The target is the double-stranded RNA-binding domain of ribonuclease 3 from Dehalococcoides mccartyi. The site is a patch where two of its helices meet a beta strand, and the design facing it is a helical minibinder of 92 residues. All structures and binding outcomes here are computed predictions, and none comes from an experiment.

Target sequence: DYKSRLQELIQAQLQLTPRYRITNFSGPEHNRLFIAEVYAEDRVFAEGSGRSKKEAETNAAKVALQQFEN

Starting binder: SKKEAMKKMIKIIEKIIATLRNPTPGSQEELEKLFDEIKQLIVANNLPEKWKIISPSLAHQAARAMDDEEKRARTVKQLEEFKAMVEEAVAQ

The target offers nonpolar side chains, including Leu9, Leu14, Phe45 and Phe68, beside a strand running from Arg43 to Glu47. The binder meets them mainly with its third helix. Every swap is made in the binder, and each variant is compared with the working design, the best one so far.

## Variant 1: positions 36, 51 and 75

With aspartate 36 to glycine, tryptophan 51 to tyrosine and threonine 75 to isoleucine, the binder's predicted hold loosens sharply. No reliable bound arrangement emerges. None of the original residues steadily touches the target, so contacts don't explain this. Glycine in a helix, or a smaller ring at 51, may unsettle the binder's fold.

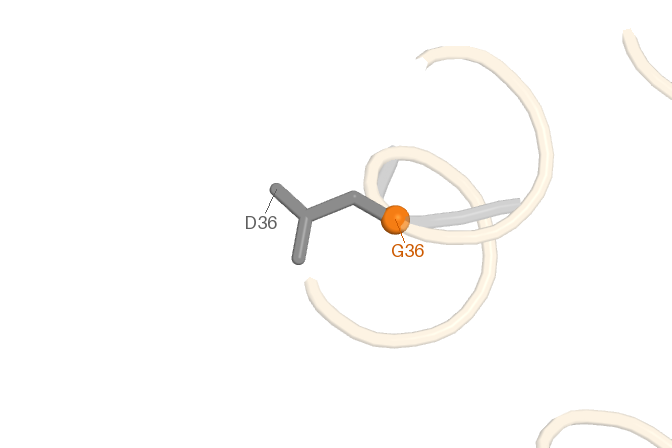
Aspartate 36 to glycine, overlaid on the working design's pose, with the old side chain gray and the new orange; target residues, blue in these close-ups, are too distant to appear. Each close-up shows one of several predicted models, with close polar atoms joined by dashes; the text goes by what most predictions agree on, which may be fewer bonds.

## Variant 2: positions 52, 54 and 78

For lysine 52 to arginine, isoleucine 54 to glutamine and glutamine 78 to phenylalanine, the interface is predicted to bind far worse. The binder's placement becomes uncertain. Its Ile54 lies against the target's Leu14 and Arg43 in the working design, and its Gln78 hydrogen-bonds to the target's Asp42. Glutamine probably suits the nonpolar contact less well, and a phenylalanine side chain cannot make those bonds.

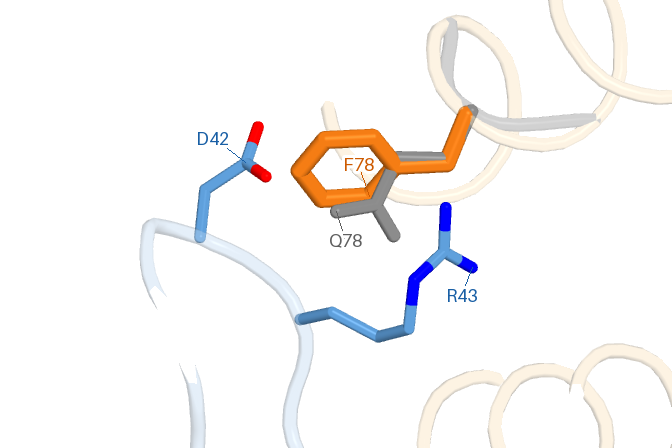
Glutamine 78 to phenylalanine, overlaid on the working design's pose, with target Asp42 and Arg43.

## Variant 3: positions 52 and 61

Here is the prediction for lysine 52 to asparagine and glutamine 61 to histidine: binding is far down. Again, no dependable complex appears. The original Lys52 only grazes the target's Phe68, while Gln61 hydrogen-bonds to the backbone of the target's Val44. Either shorter replacement could be responsible.

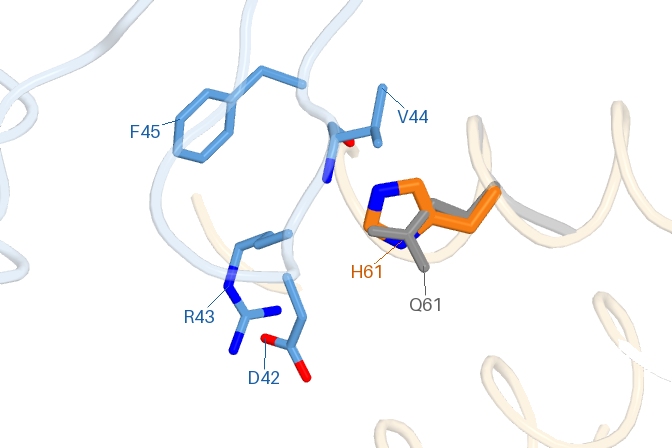
Glutamine 61 to histidine, overlaid on the working design's pose, with target Asp42 through Phe45.

## Variant 4: positions 58 and 64

From what the model says, leucine 58 to valine with arginine 64 to phenylalanine likely diminishes binding greatly. The docking is unresolved. Phenylalanine cannot replace the binder's salt bridge from Arg64 to the target's Glu47. Leu58 only brushes the target's Arg43, but valine is less comfortable in a helix and may add to the cost.

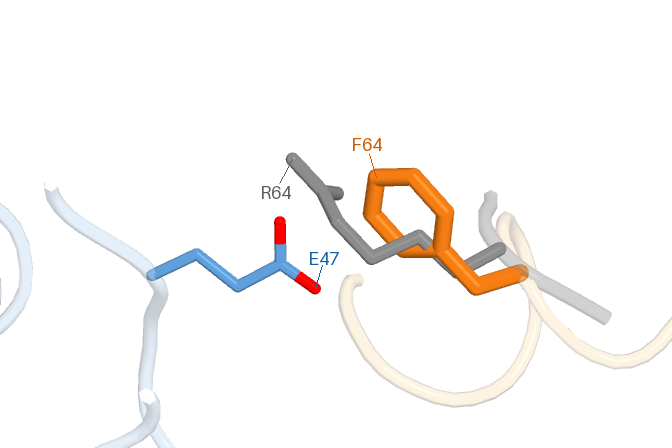
Arginine 64 to phenylalanine, with target Glu47.

## Variant 5: positions 11, 56 and 75

Following lysine 11 to glutamate, proline 56 to alanine and threonine 75 to isoleucine, the binder is expected to bind more strongly. Only position 56 steadily touches the target: proline rests on its Gln67 and Phe68, alanine on Phe68 alone.

The binder's Lys52 and Ser57 gain hydrogen bonds to the target backbone at Phe68 and Val44, respectively, and its Glu49 meets the target's Gln13. Packing against the target's Ile10, Arg43 and Glu47 is reduced. Alanine restores the backbone NH that proline lacks and may let the third helix settle differently, though its effect isn't isolated. All three swaps enter the working design.

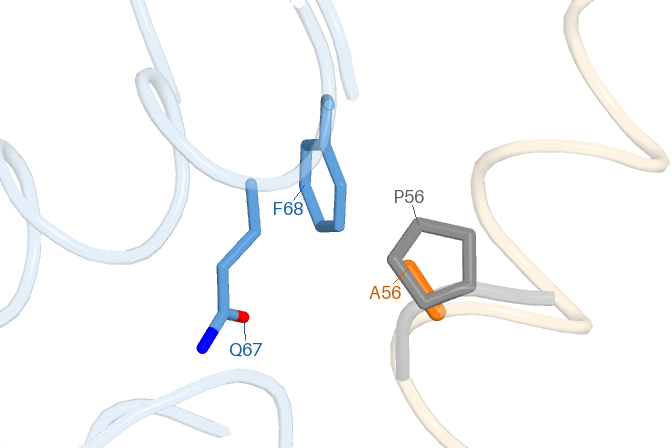
Proline 56 to alanine, with target Gln67 and Phe68.

## Variant 6: positions 52 and 64

With lysine 52 to glutamate and arginine 64 to leucine, the modelled hold loosens greatly. The binder finds no convincing position. In the working design, Lys52 bonds to the backbone of the target's Phe68, and Arg64 just reaches the target's Glu47. Losing both positive charges plausibly hurts beside an acidic strand and a helix end rich in carbonyl oxygens.

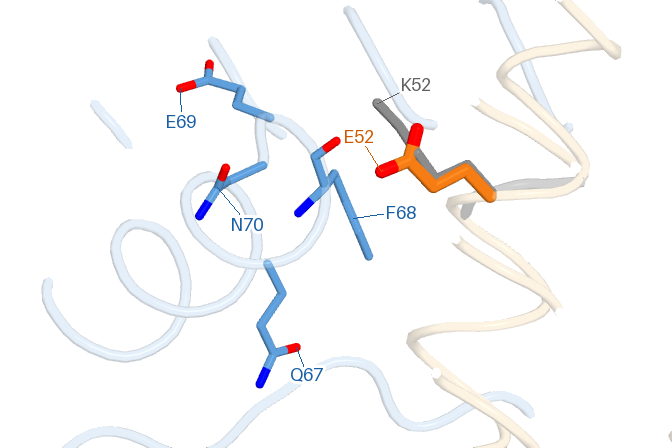
Lysine 52 to glutamate, overlaid on the working design's pose, with target Gln67 through Asn70.

## Variant 7: positions 19 and 60

For threonine 19 to isoleucine and histidine 60 to phenylalanine, the interface is predicted to bind better. Position 19 has no lasting target contact either way. Histidine covers the target's Val44, Phe45 and Ala46, and phenylalanine extends that coverage to Glu47. A nonpolar ring probably suits this mostly nonpolar stretch, making it the likelier contributor. Both swaps are carried forward.

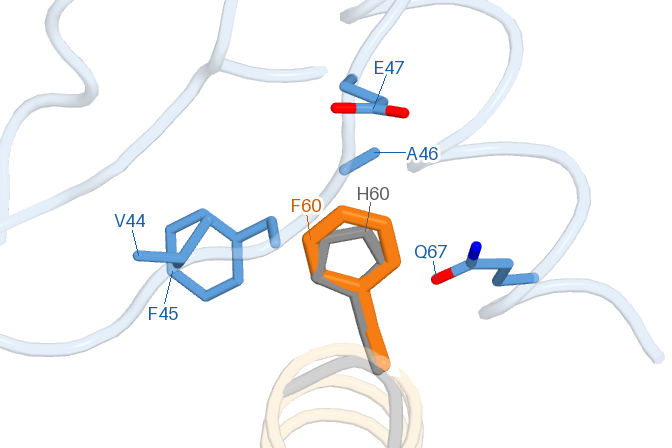
Histidine 60 to phenylalanine, with target Val44 through Glu47 and Gln67.

## Variant 8: positions 49 and 61

The computed call for glutamate 49 to glutamine and glutamine 61 to histidine is that binding is far down. Position 49 goes from resting on the target's Gln13 to merely skimming it and its neighbors. His61 keeps contact with the target's Val44 and adds a backbone hydrogen bond, but the binder's Phe60 leaves the target's Phe45. Other contacts come and go, and these mixed changes don't readily explain so large a drop.

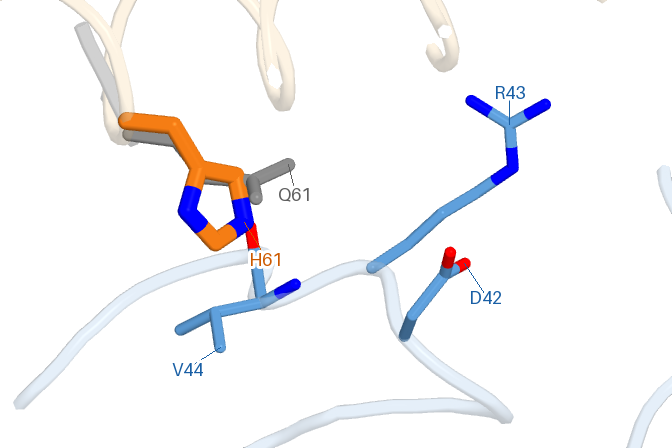
Glutamine 61 to histidine, with target Asp42, Arg43 and Val44.

## Variant 9: positions 56 and 78

According to the model, alanine 56 to glutamine with glutamine 78 to glutamate likely diminishes binding a great deal. Gln56 still touches the target's Phe68. Position 78 trades its packing and backbone hydrogen bond at the target's Asp42 for a salt bridge with neighboring Arg43. Glutamate cannot donate that hydrogen bond and may be repelled by the aspartate, while the larger residue at 56 may fit poorly.

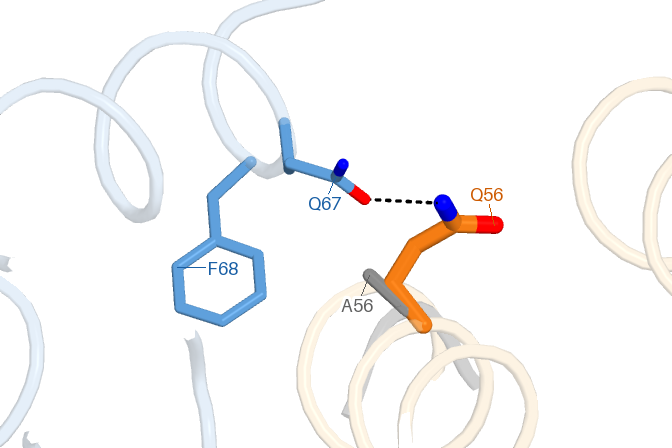
Alanine 56 to glutamine, with target Gln67 and Phe68.

## Variant 10: positions 39, 64 and 78

Following lysine 39 to glutamate, arginine 64 to isoleucine and glutamine 78 to arginine, predicted binding is much weaker. No trustworthy arrangement is found. Lys39 hardly reaches the target's Asn70, so the other swaps are likelier causes. Isoleucine cannot form the working design's salt bridge to the target's Glu47, and arginine at 78 may be too long for glutamine's place at the target's Asp42.

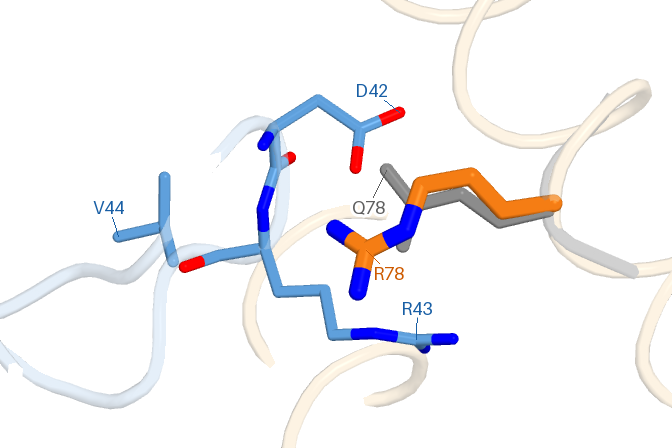
Glutamine 78 to arginine, overlaid on the working design's pose, with target Asp42, Arg43 and Val44.

## Variant 11: positions 44, 49 and 60

With alanine 44 to glycine, glutamate 49 to lysine and phenylalanine 60 to tyrosine, the predicted hold loosens. Binder position 44 stays clear of the target, and Lys49 retains contact with the target's Gln13. Tyr60 hydrogen-bonds to the target's Glu47 backbone and reaches its Gln67, but leaves its Val44. The hydroxyl may draw the ring out of place. The binder's Glu81 also approaches the target's like-charged Asp42.

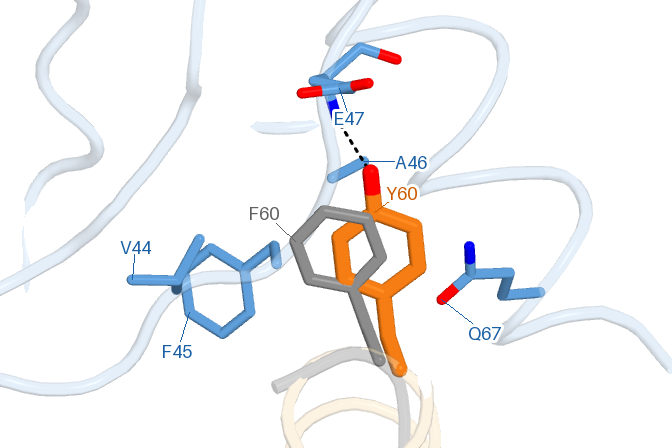
Phenylalanine 60 to tyrosine, with target Val44 through Glu47 and Gln67.

## Variant 12: positions 49 and 60

For glutamate 49 to aspartate and phenylalanine 60 to tryptophan, the modelled interface binds worse. The shorter Asp49 scarcely reaches the target's Gln13. Trp60 covers the same target residues as phenylalanine, but the binder's Arg64 loses its salt bridge to the target's Glu47, perhaps crowded by the larger ring one turn away.

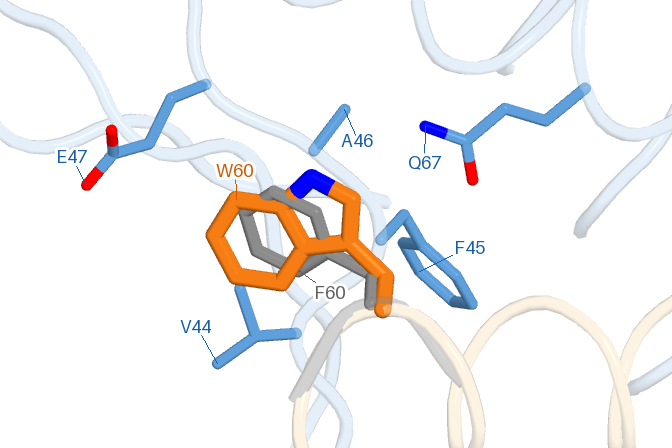
Phenylalanine 60 to tryptophan, with target Val44 through Glu47 and Gln67.

## Variant 13: positions 6, 45 and 60

Here is the forecast for methionine 6 to glutamate, asparagine 45 to histidine and phenylalanine 60 to valine: binding is down. The first two positions make no steady target contact. Where phenylalanine spans the target's Val44 through Glu47, valine reaches only Phe45. It seems too small, even though the binder's Ile53 picks up the target's Leu14.

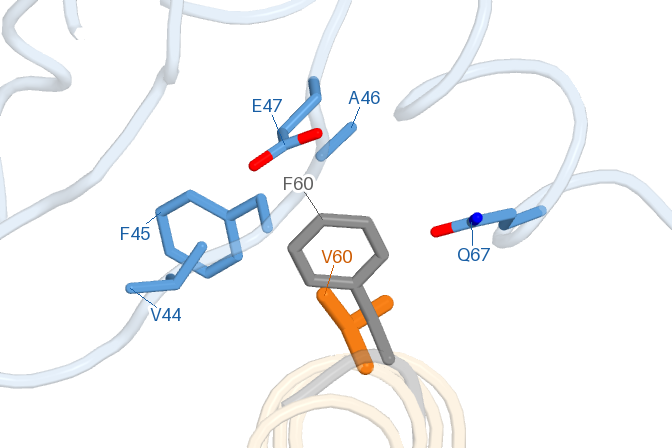
Phenylalanine 60 to valine, with target Val44 through Glu47 and Gln67.

## Variant 14: positions 52, 57 and 60

The model suggests that lysine 52 to proline, serine 57 to histidine and phenylalanine 60 to leucine greatly diminish binding. The complex is too uncertain to read. The original Lys52 and Ser57 both bond to the target backbone, and Phe60 covers its strand. Proline could distort the helix, histidine could crowd serine's space, and leucine offers less surface.

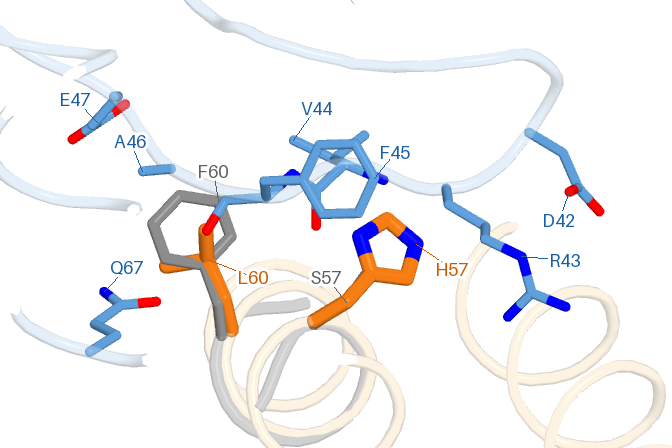
Phenylalanine 60 to leucine and serine 57 to histidine, overlaid on the working design's pose, with target Asp42 through Glu47 and Gln67.

## Variant 15: positions 57 and 60

Following serine 57 to asparagine and phenylalanine 60 to tyrosine, the binder is expected to bind more weakly. Asn57 keeps serine's contacts and adds the target's Arg43 and Phe68. Tyr60 again leaves the target's Val44 while bonding to its Glu47 backbone. Meanwhile, the binder's Lys52 loses its backbone hydrogen bond, and its Gln61 and Gln78 lose packing. The larger side chains may shift the helix, costing more than the new contacts return.

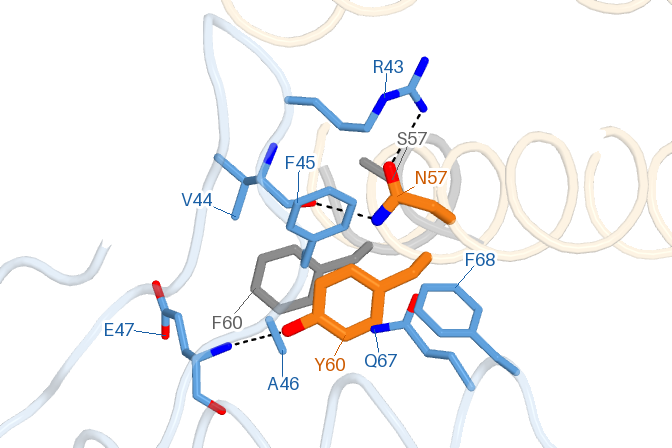
Phenylalanine 60 to tyrosine and serine 57 to asparagine, with target Arg43 through Glu47, Gln67 and Phe68.

## Variant 16: positions 54, 60 and 78

With isoleucine 54 to glutamine, phenylalanine 60 to leucine and glutamine 78 to phenylalanine, the computed hold loosens sharply. No credible bound structure emerges. The swaps alter the residues that meet the target's Leu14, its strand and its Asp42, so the blame can't be assigned to one.

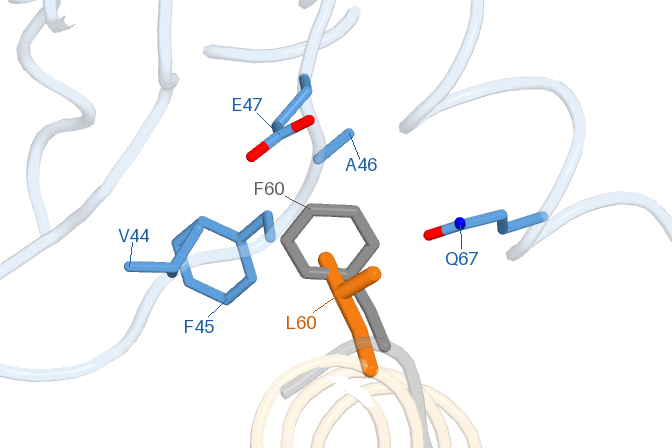
Phenylalanine 60 to leucine, with target Val44 through Glu47 and Gln67.

## What this target wants

The best design is variant 7, which carries Glu11, Ile19, Ala56, Phe60 and Ile75. It is predicted to bind far better than the start, with a confidently modelled interface.

Final binder: SKKEAMKKMIEIIEKIIAILRNPTPGSQEELEKLFDEIKQLIVANNLPEKWKIISASLAFQAARAMDDEEKRARIVKQLEEFKAMVEEAVAQ

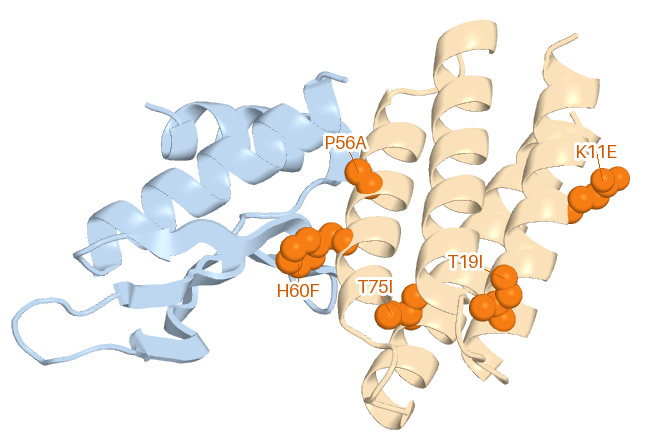
The final complex, with the target pale blue, the binder pale orange and side chains that differ from the start as orange spheres.

The predictions favor a third helix with nonpolar side chains at its center: Ile53 against the target's Leu9, Gln13 and Phe68, Ile54 against its Leu14, and a small alanine at 56 against its Phe68. At binder position 60, designs with phenylalanine along the target's strand fare better than those with histidine, tyrosine, tryptophan, valine or leucine.

Polar residues complete the favored interface. The binder's Lys50, Lys52, Ser57 and Gln78 hydrogen-bond with the target backbone at Gln13, Phe68, Val44 and Asp42, respectively. Its Arg64 pairs with the target's Glu47, while its Glu49 and Gln61 rest on the target's Gln13 and Val44.

The predictions argue against nonpolar residues at binder position 64, replacing Lys52 or Gln78, making 54 polar, putting histidine at 61 or enlarging 57. Since every variant combines swaps, each of these preferences remains an inference.